# Swapping side chains on a minibinder for an ENTH domain-containing protein

Our target is an ENTH domain-containing protein from Euteleostomi.

Target sequence: MDLSKMTVSINKAINTQEAAVKEKHARTCILGTHHERGAQTFWAAVNRLPLSSNAVLCWKFCHVFHKLLRDGHPNVLKDSLRYKNELIDMSRMWGHLSDGYGQLCSIYLKLLNTKMDFHTKNPRFPGNLQMTDRQLDEAGENDVNNL

Starting binder: MTPEEFLALIEEQRARRRALGKERGDGGPLPDMIESVEDLFIALDRLTKRLERSGKKMSKTLRRELRKNSEALQEYLKFLYRIEEEEDAR

Folding the sequences together gives this model.
Amino acid sequence: MDLSKMTVSINKAINTQEAAVKEKHARTCILGTHHERGAQTFWAAVNRLPLSSNAVLCWKFCHVFHKLLRDGHPNVLKDSLRYKNELIDMSRMWGHLSDGYGQLCSIYLKLLNTKMDFHTKNPRFPGNLQMTDRQLDEAGENDVNNL
Amino acid sequence: MTPEEFLALIEEQRARRRALGKERGDGGPLPDMIESVEDLFIALDRLTKRLERSGKKMSKTLRRELRKNSEALQEYLKFLYRIEEEEDAR
């Protein structure tokens, strides 16, 4: 996959237009994380976006990032942990606004931090929480052994 | 609210959105966000039930984490539903 194609898709998915994120562009972002085995291109593109000054931009970021945590490469989590404090700070900033997309951003950022915390504490569970019967048995055995 | 009661609420809200979704055409951001959070709650609840059925003892820590996250998702969804009702009333 061409990294410039992924960057274009990130910018088309995360923009200021008040419309749903297009699934085509979100899928390209997900596939890109699998090709590079991480989220470096995603964060490089996102770091250029003024997420704190435009609520539509911010909630689209949240929506795409959620899809990456769910369906992207497992290293998306690892590559994202350094940004947790910035996401928490953004959630608090947006939470002081009384209406509109600010409330959506505050809640979504909070959800994403909760999800990252869960997977950090429970690395055996995949981002989409889909497990084979074997994976589930192994997760239960490991939990008992770590009491 | 029990997870079973909340799953029923999710189905009620999905039925409501289906009835209204064509009238709101542009989609907006809220229905997509709500659906994603609903899917996460459903997936977490399914995982919890499969772990309970596995016959393995679940640690106190894992049980607490699953419960905490399930309750947090319920609160997030309740807040999102209130925002959706406010949008619909305009």

Every structure and every effect on binding described here is a computed prediction, not a measurement.

## Step 1: R50K

We begin in the binder's second helix, swapping Arg50 for lysine. The arginine forms a salt bridge with the target's Asp133, hydrogen-bonds to the backbone of Met131 and rests against Leu136.

Computed binding goes down sharply, and we keep the starting design. The variant cannot be placed reliably on the target, so we have no new contacts to inspect. Since lysine preserves the charge, the site probably also needs arginine's reach and its broad, hydrogen-bonding tip.

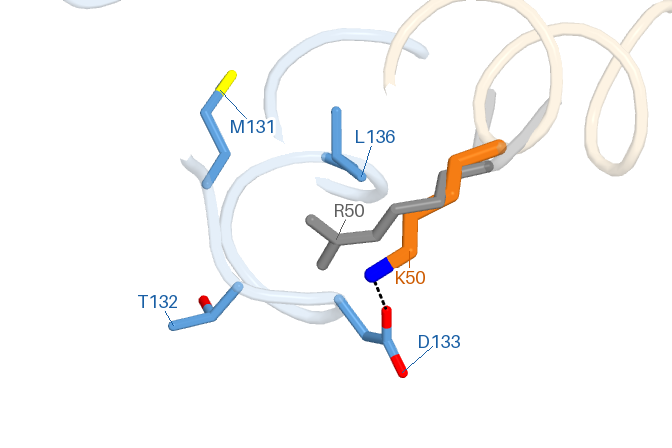
R50K beside the target's Met131, Asp133 and Leu136, with the old side chain in gray, the new one in orange and target residues in blue. Only one of the repeated predictions is pictured each time, with dashes for its possible hydrogen bonds; the discussion ignores those that don't recur across predictions.

## Step 2: F79L

Now to the third helix, where the binder's Phe79, lying against the target's Gln103 and Ile107, becomes leucine.

This variant is expected to be a much stronger binder, and it becomes the best design so far. Leu79 keeps the contact with Ile107, while the binder's Ile83 now reaches the target's Gln103 and Leu104. Perhaps removing the ring lets this end of the helix settle closer.

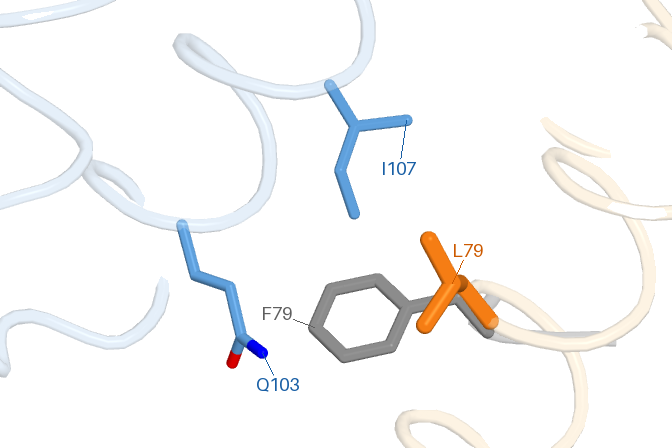
F79L with the target's Gln103 and Ile107.

## Step 3: K56F

With Leu79 in place, we swap the binder's Lys56 for phenylalanine. This loop lysine makes a salt bridge with the target's Glu141.

The swap is predicted to be harmless but brings no real gain, so Lys56 stays. The ring spreads over the target's Asp137, Gly140 and Glu141. That extra surface contact may offset the lost charge pair.

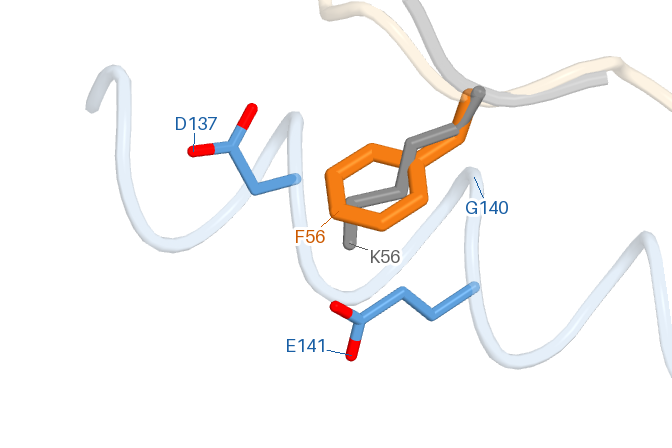
K56F with the target's Asp137, Gly140 and Glu141.

## Step 4: M33Y

Next, tyrosine replaces the binder's Met33. This second-helix residue nestles among the target's Trp59, Leu104, Ile107 and Tyr108, a largely hydrophobic patch.

The variant scores far below the best design so far, and no trustworthy bound arrangement emerges. A likely reason is that a rigid ring with a polar tip fits poorly where a flexible, nonpolar chain can adapt.

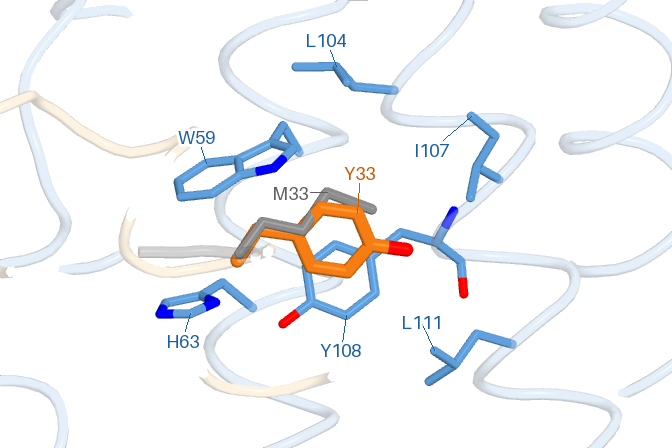
M33Y, with the variant laid onto the earlier design's pose, among the target's Trp59, His63, Leu104, Ile107, Tyr108 and Leu111.

## Step 5: M33Q

Let's return to Met33, in that same patch around the target's Trp59 and Leu104, and try glutamine, which is similar in length but polar.

This is expected to reduce affinity greatly, so methionine stays. Gln33 hydrogen-bonds to the target's His63 and Tyr108 but loses Leu104 and Ile107. The binder's Leu30 and Val37 also give up hydrophobic contacts. The new hydrogen bonds apparently cannot pay for the lost packing.

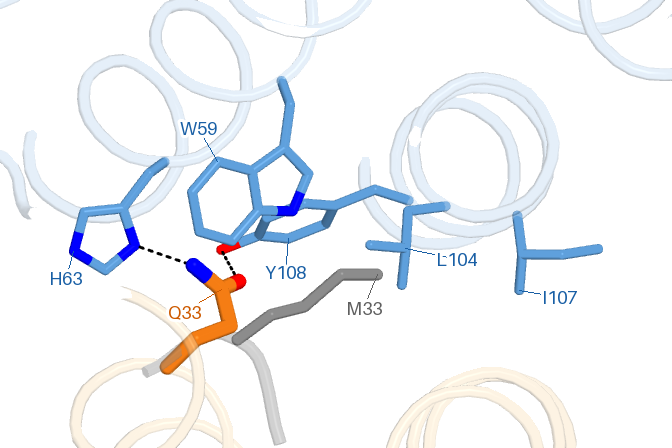
M33Q with the target's Trp59, His63, Leu104, Ile107 and Tyr108.

## Step 6: S36G

One helical turn along, the binder's Ser36 hydrogen-bonds to the target's His66. We swap it for glycine.

Computed binding falls steeply, and we keep the serine. Gly36 only grazes His66, and the hydrogen bond is gone. Glycine offers the target almost no surface and tends to destabilize helices, and either could contribute here.

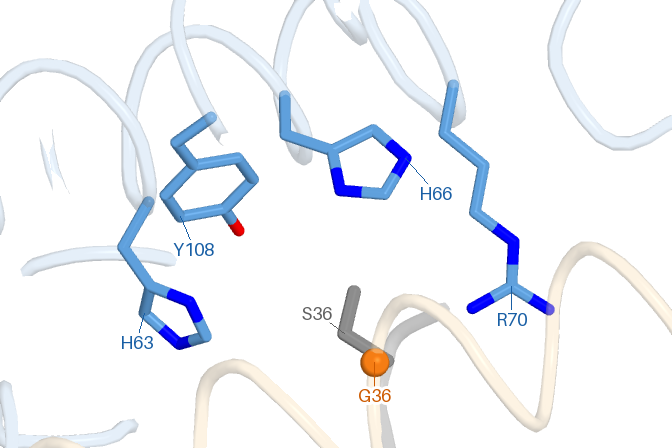
S36G with the target's His63, His66, Arg70 and Tyr108.

## Step 7: S59F

At the end of the binder's loop, Ser59 hydrogen-bonds to the target's Asp143 through both backbone and side chain. Here we put in phenylalanine.

The prediction is a much weaker binder, which we set aside. Phe59 lies against the target's Leu136 and Gly140 instead, and both bonds to Asp143 disappear. Contacts shift as far away as the binder's Pro29, suggesting that the ring both removes a polar anchor and disturbs how the binder sits.

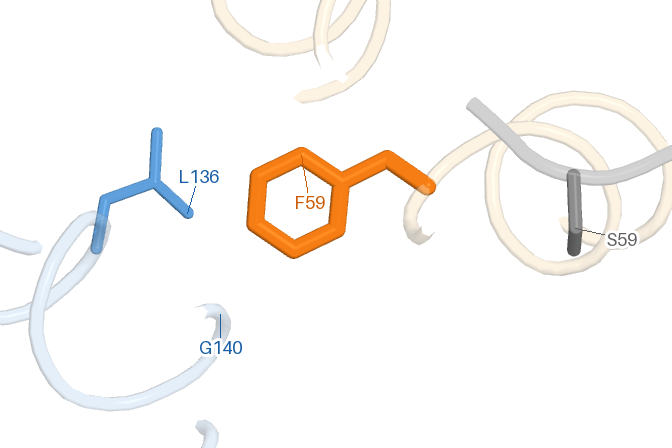
S59F, with the old binder laid onto the new pose, beside the target's Leu136 and Gly140.

## Step 8: R50N

We come back to the binder's Arg50, with its links to the target's Met131, Asp133 and Leu136, and swap in asparagine.

This swap is predicted to be very harmful, so arginine stays. Asn50 still touches Leu136 but makes neither the salt bridge nor the backbone hydrogen bond. Taken with lysine, this suggests that neither charge nor a polar tip is enough alone.

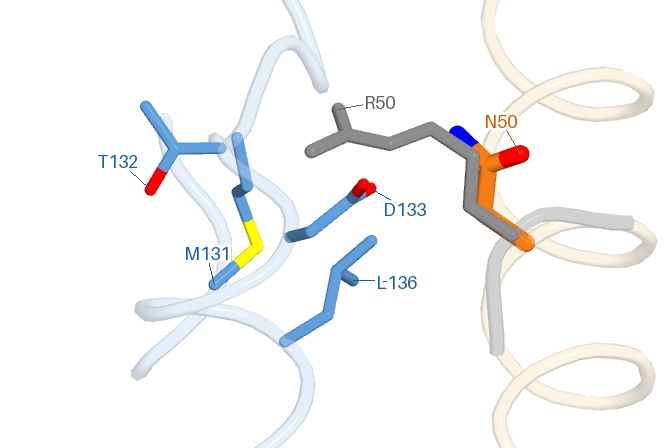
R50N with the target's Met131, Thr132, Asp133 and Leu136.

## Step 9: S59A

What about alanine in place of the binder's Ser59? This removes only the hydroxyl from the residue that hydrogen-bonds to the target's Asp143.

Computed binding goes down, though less than with phenylalanine, and we again keep serine. Ala59 touches the target's Asp143 and Leu147 without making either hydrogen bond. Being small seems to limit the damage, but the anchor appears to depend on the hydroxyl.

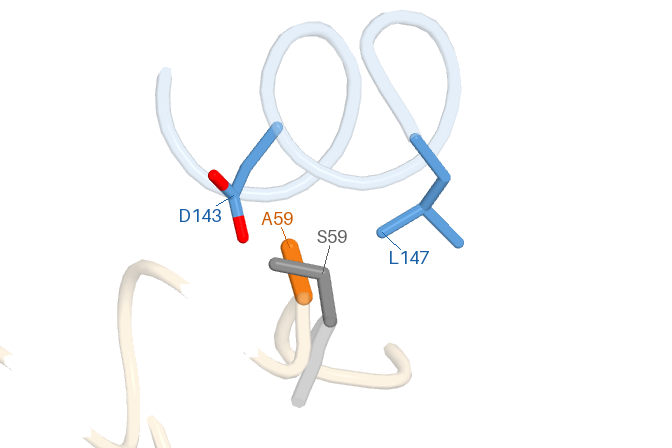
S59A with the target's Asp143 and Leu147.

## Step 10: L80A

In the third helix, the binder's Leu80 leans on the target's Ile107. We shorten it to alanine.

The variant scores about level with the best design so far, and Leu80 is retained. Ala80 touches the target's Leu104 instead, while other contacts come and go along both helices. A large side chain seems dispensable here, perhaps because the neighbors adjust.

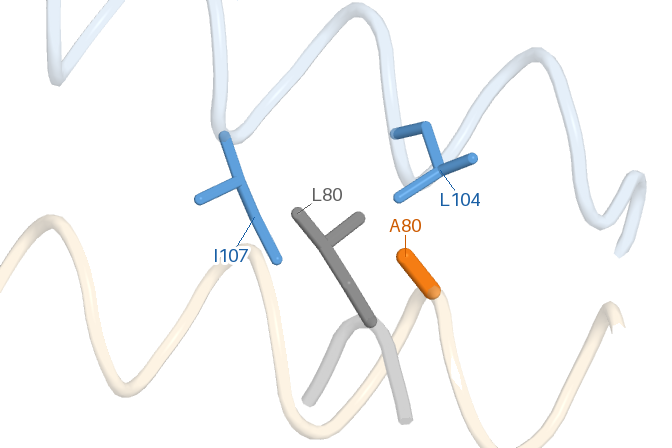
L80A with the target's Leu104 and Ile107.

## Step 11: L40E

The binder's Leu40, in the second helix, only brushes the target's His66, Leu111, Lys115 and Leu129. We swap it for glutamate.

This is expected to enhance affinity, and Glu40 joins Leu79 in the best design so far. It forms salt bridges with the target's Arg70 and Lys115 and a hydrogen bond with His66. Nearby, the binder's Met33 trades Leu104 for His63. The gain probably comes from engaging polar, positively charged neighbors that leucine left unused.

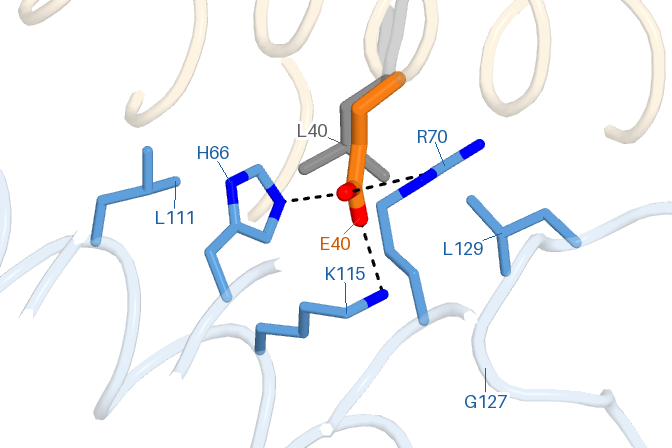
L40E with the target's His66, Arg70, Leu111, Lys115, Gly127 and Leu129.

## Step 12: E40K

Now we reverse that charge. The binder's Glu40, paired with the target's His66, Arg70 and Lys115, becomes lysine.

The variant scores far below its parent, so glutamate stays. Lys40 still touches His66 and Arg70, but the hydrogen bond and salt bridges vanish, and its positive charge sits close to that of Arg70. Repulsion probably compounds the loss.

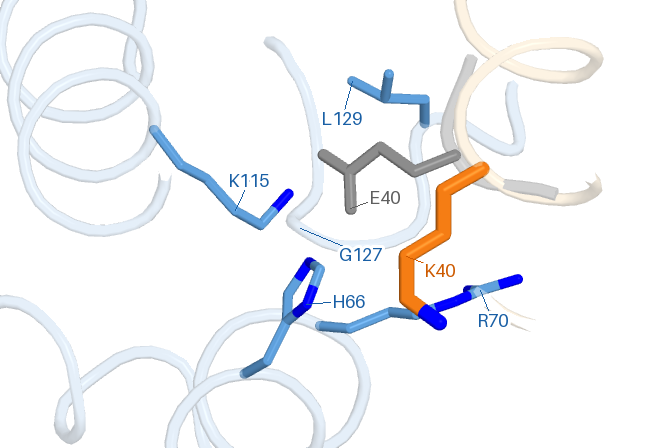
E40K with the target's His66, Arg70, Lys115, Gly127 and Leu129.

## Step 13: K68I

Over in the third helix, the binder's Lys68 rests against the target's Thr114. We try isoleucine.

We get what is expected to be a weaker binder, and we keep the lysine. Ile68 hardly reaches Thr114, and the binder's Leu30 and Tyr76 both lose their links to the target's Trp59. The shorter, branched chain may fit less well, though the local contacts don't explain those distant losses.

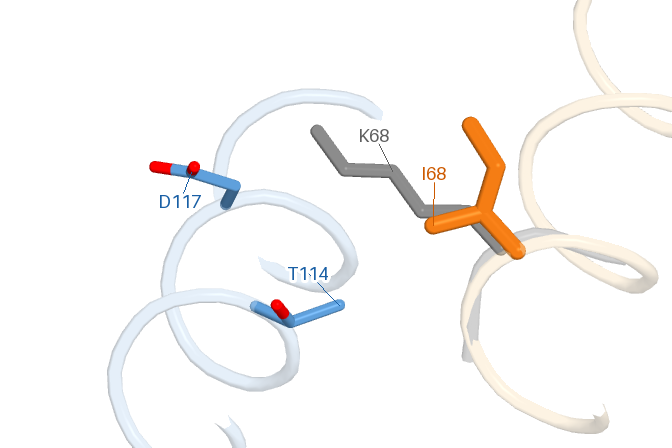
K68I with the target's Thr114 and Asp117.

## Step 14: M33F

The binder's Met33 now sits against the target's Trp59, His63 and Tyr108. This time we swap it for phenylalanine.

The change is predicted to be harmful, and methionine stays once more. Phe33 touches the same target residues, but the binder's Tyr76 loses its hydrogen bond to Trp59 and Leu79 loses the target's Leu104. Even without tyrosine's hydroxyl, a stiff ring seems to crowd the surrounding interface.

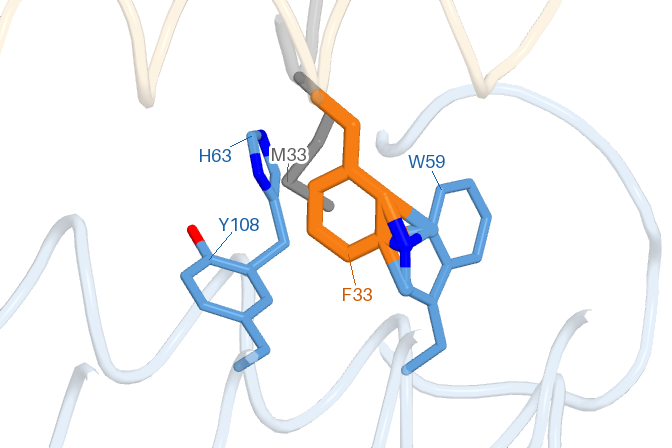
M33F with the target's Trp59, His63 and Tyr108.

## Step 15: S36Y

In the best design so far, the binder's Ser36 makes only glancing contact with the target's His63, His66 and Lys67. We swap it for tyrosine.

Computed binding goes up, and we carry Tyr36 forward. The ring lies against all of those residues and reaches the target's Arg70 too. Aromatic rings pair well with histidines and long basic side chains, so it likely fills space that serine left open. The glycine result fits the same picture.

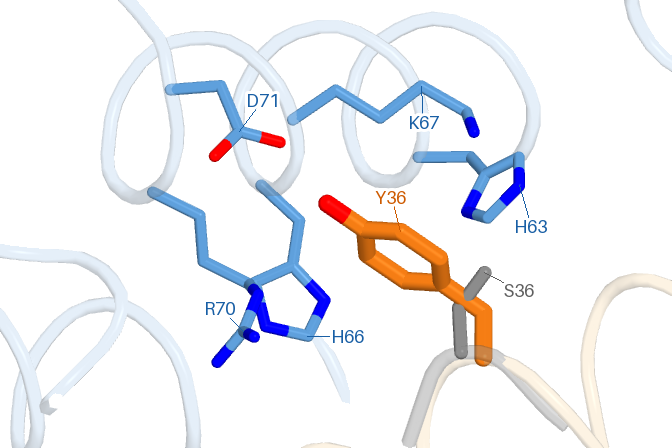
S36Y with the target's His63, His66, Lys67, Arg70 and Asp71.

## Step 16: E40Y

With Tyr36 in place, we swap the binder's Glu40 for tyrosine. The glutamate hydrogen-bonds to the target's His66 and forms salt bridges with Arg70 and Lys115.

Computed binding stays about the same, so we keep Glu40. Tyr40 hydrogen-bonds to Lys115 and lies against the target's His66 and Leu129. Negative charge is apparently not essential here, since packing plus a hydrogen bond seems able to stand in for it.

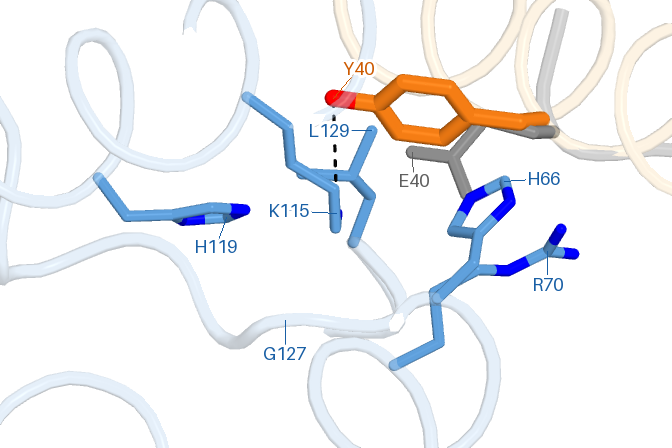
E40Y with the target's His66, Arg70, Lys115, His119, Gly127 and Leu129.

## The design with F79L, L40E and S36Y

The best design overall is the one from step 15. It is expected to be a much stronger binder than the starting design, and its interface is modelled with confidence.

Final binder: MTPEEFLALIEEQRARRRALGKERGDGGPLPDMIEYVEDEFIALDRLTKRLERSGKKMSKTLRRELRKNSEALQEYLKLLYRIEEEEDAR

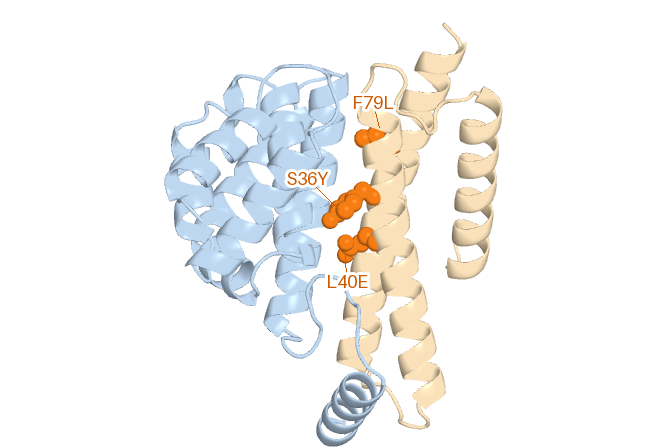
The whole final complex, with the target in pale blue, the binder in pale orange and the side chains that differ from the start as orange spheres.

So what does this target want? The predictions favor keeping two polar anchors on the binder: Arg50, for the target's Asp133 and Met131 backbone, and Ser59, for its Asp143. Every replacement tried at either position lowers computed binding.

Along the target's hydrophobic surface, from Trp59 to Leu104, Ile107 and Tyr108, they favor nonpolar side chains without rings at binder positions 33 and 79: flexible methionine at the first and leucine at the second. The binder's Tyr76, Leu47, Leu51 and Leu62 also contact hydrophobic target residues, but we have not tested them.

Facing the target's His66, Arg70 and Lys115, the predictions favor tyrosine at binder position 36 and glutamate at 40, where tyrosine does about as well. Lysine is preferred to isoleucine at 68, while 56 tolerates phenylalanine and 80 tolerates alanine. They argue against positive charge at 40, glycine at 36, bulk at 59, and a ring or a polar amide at 33.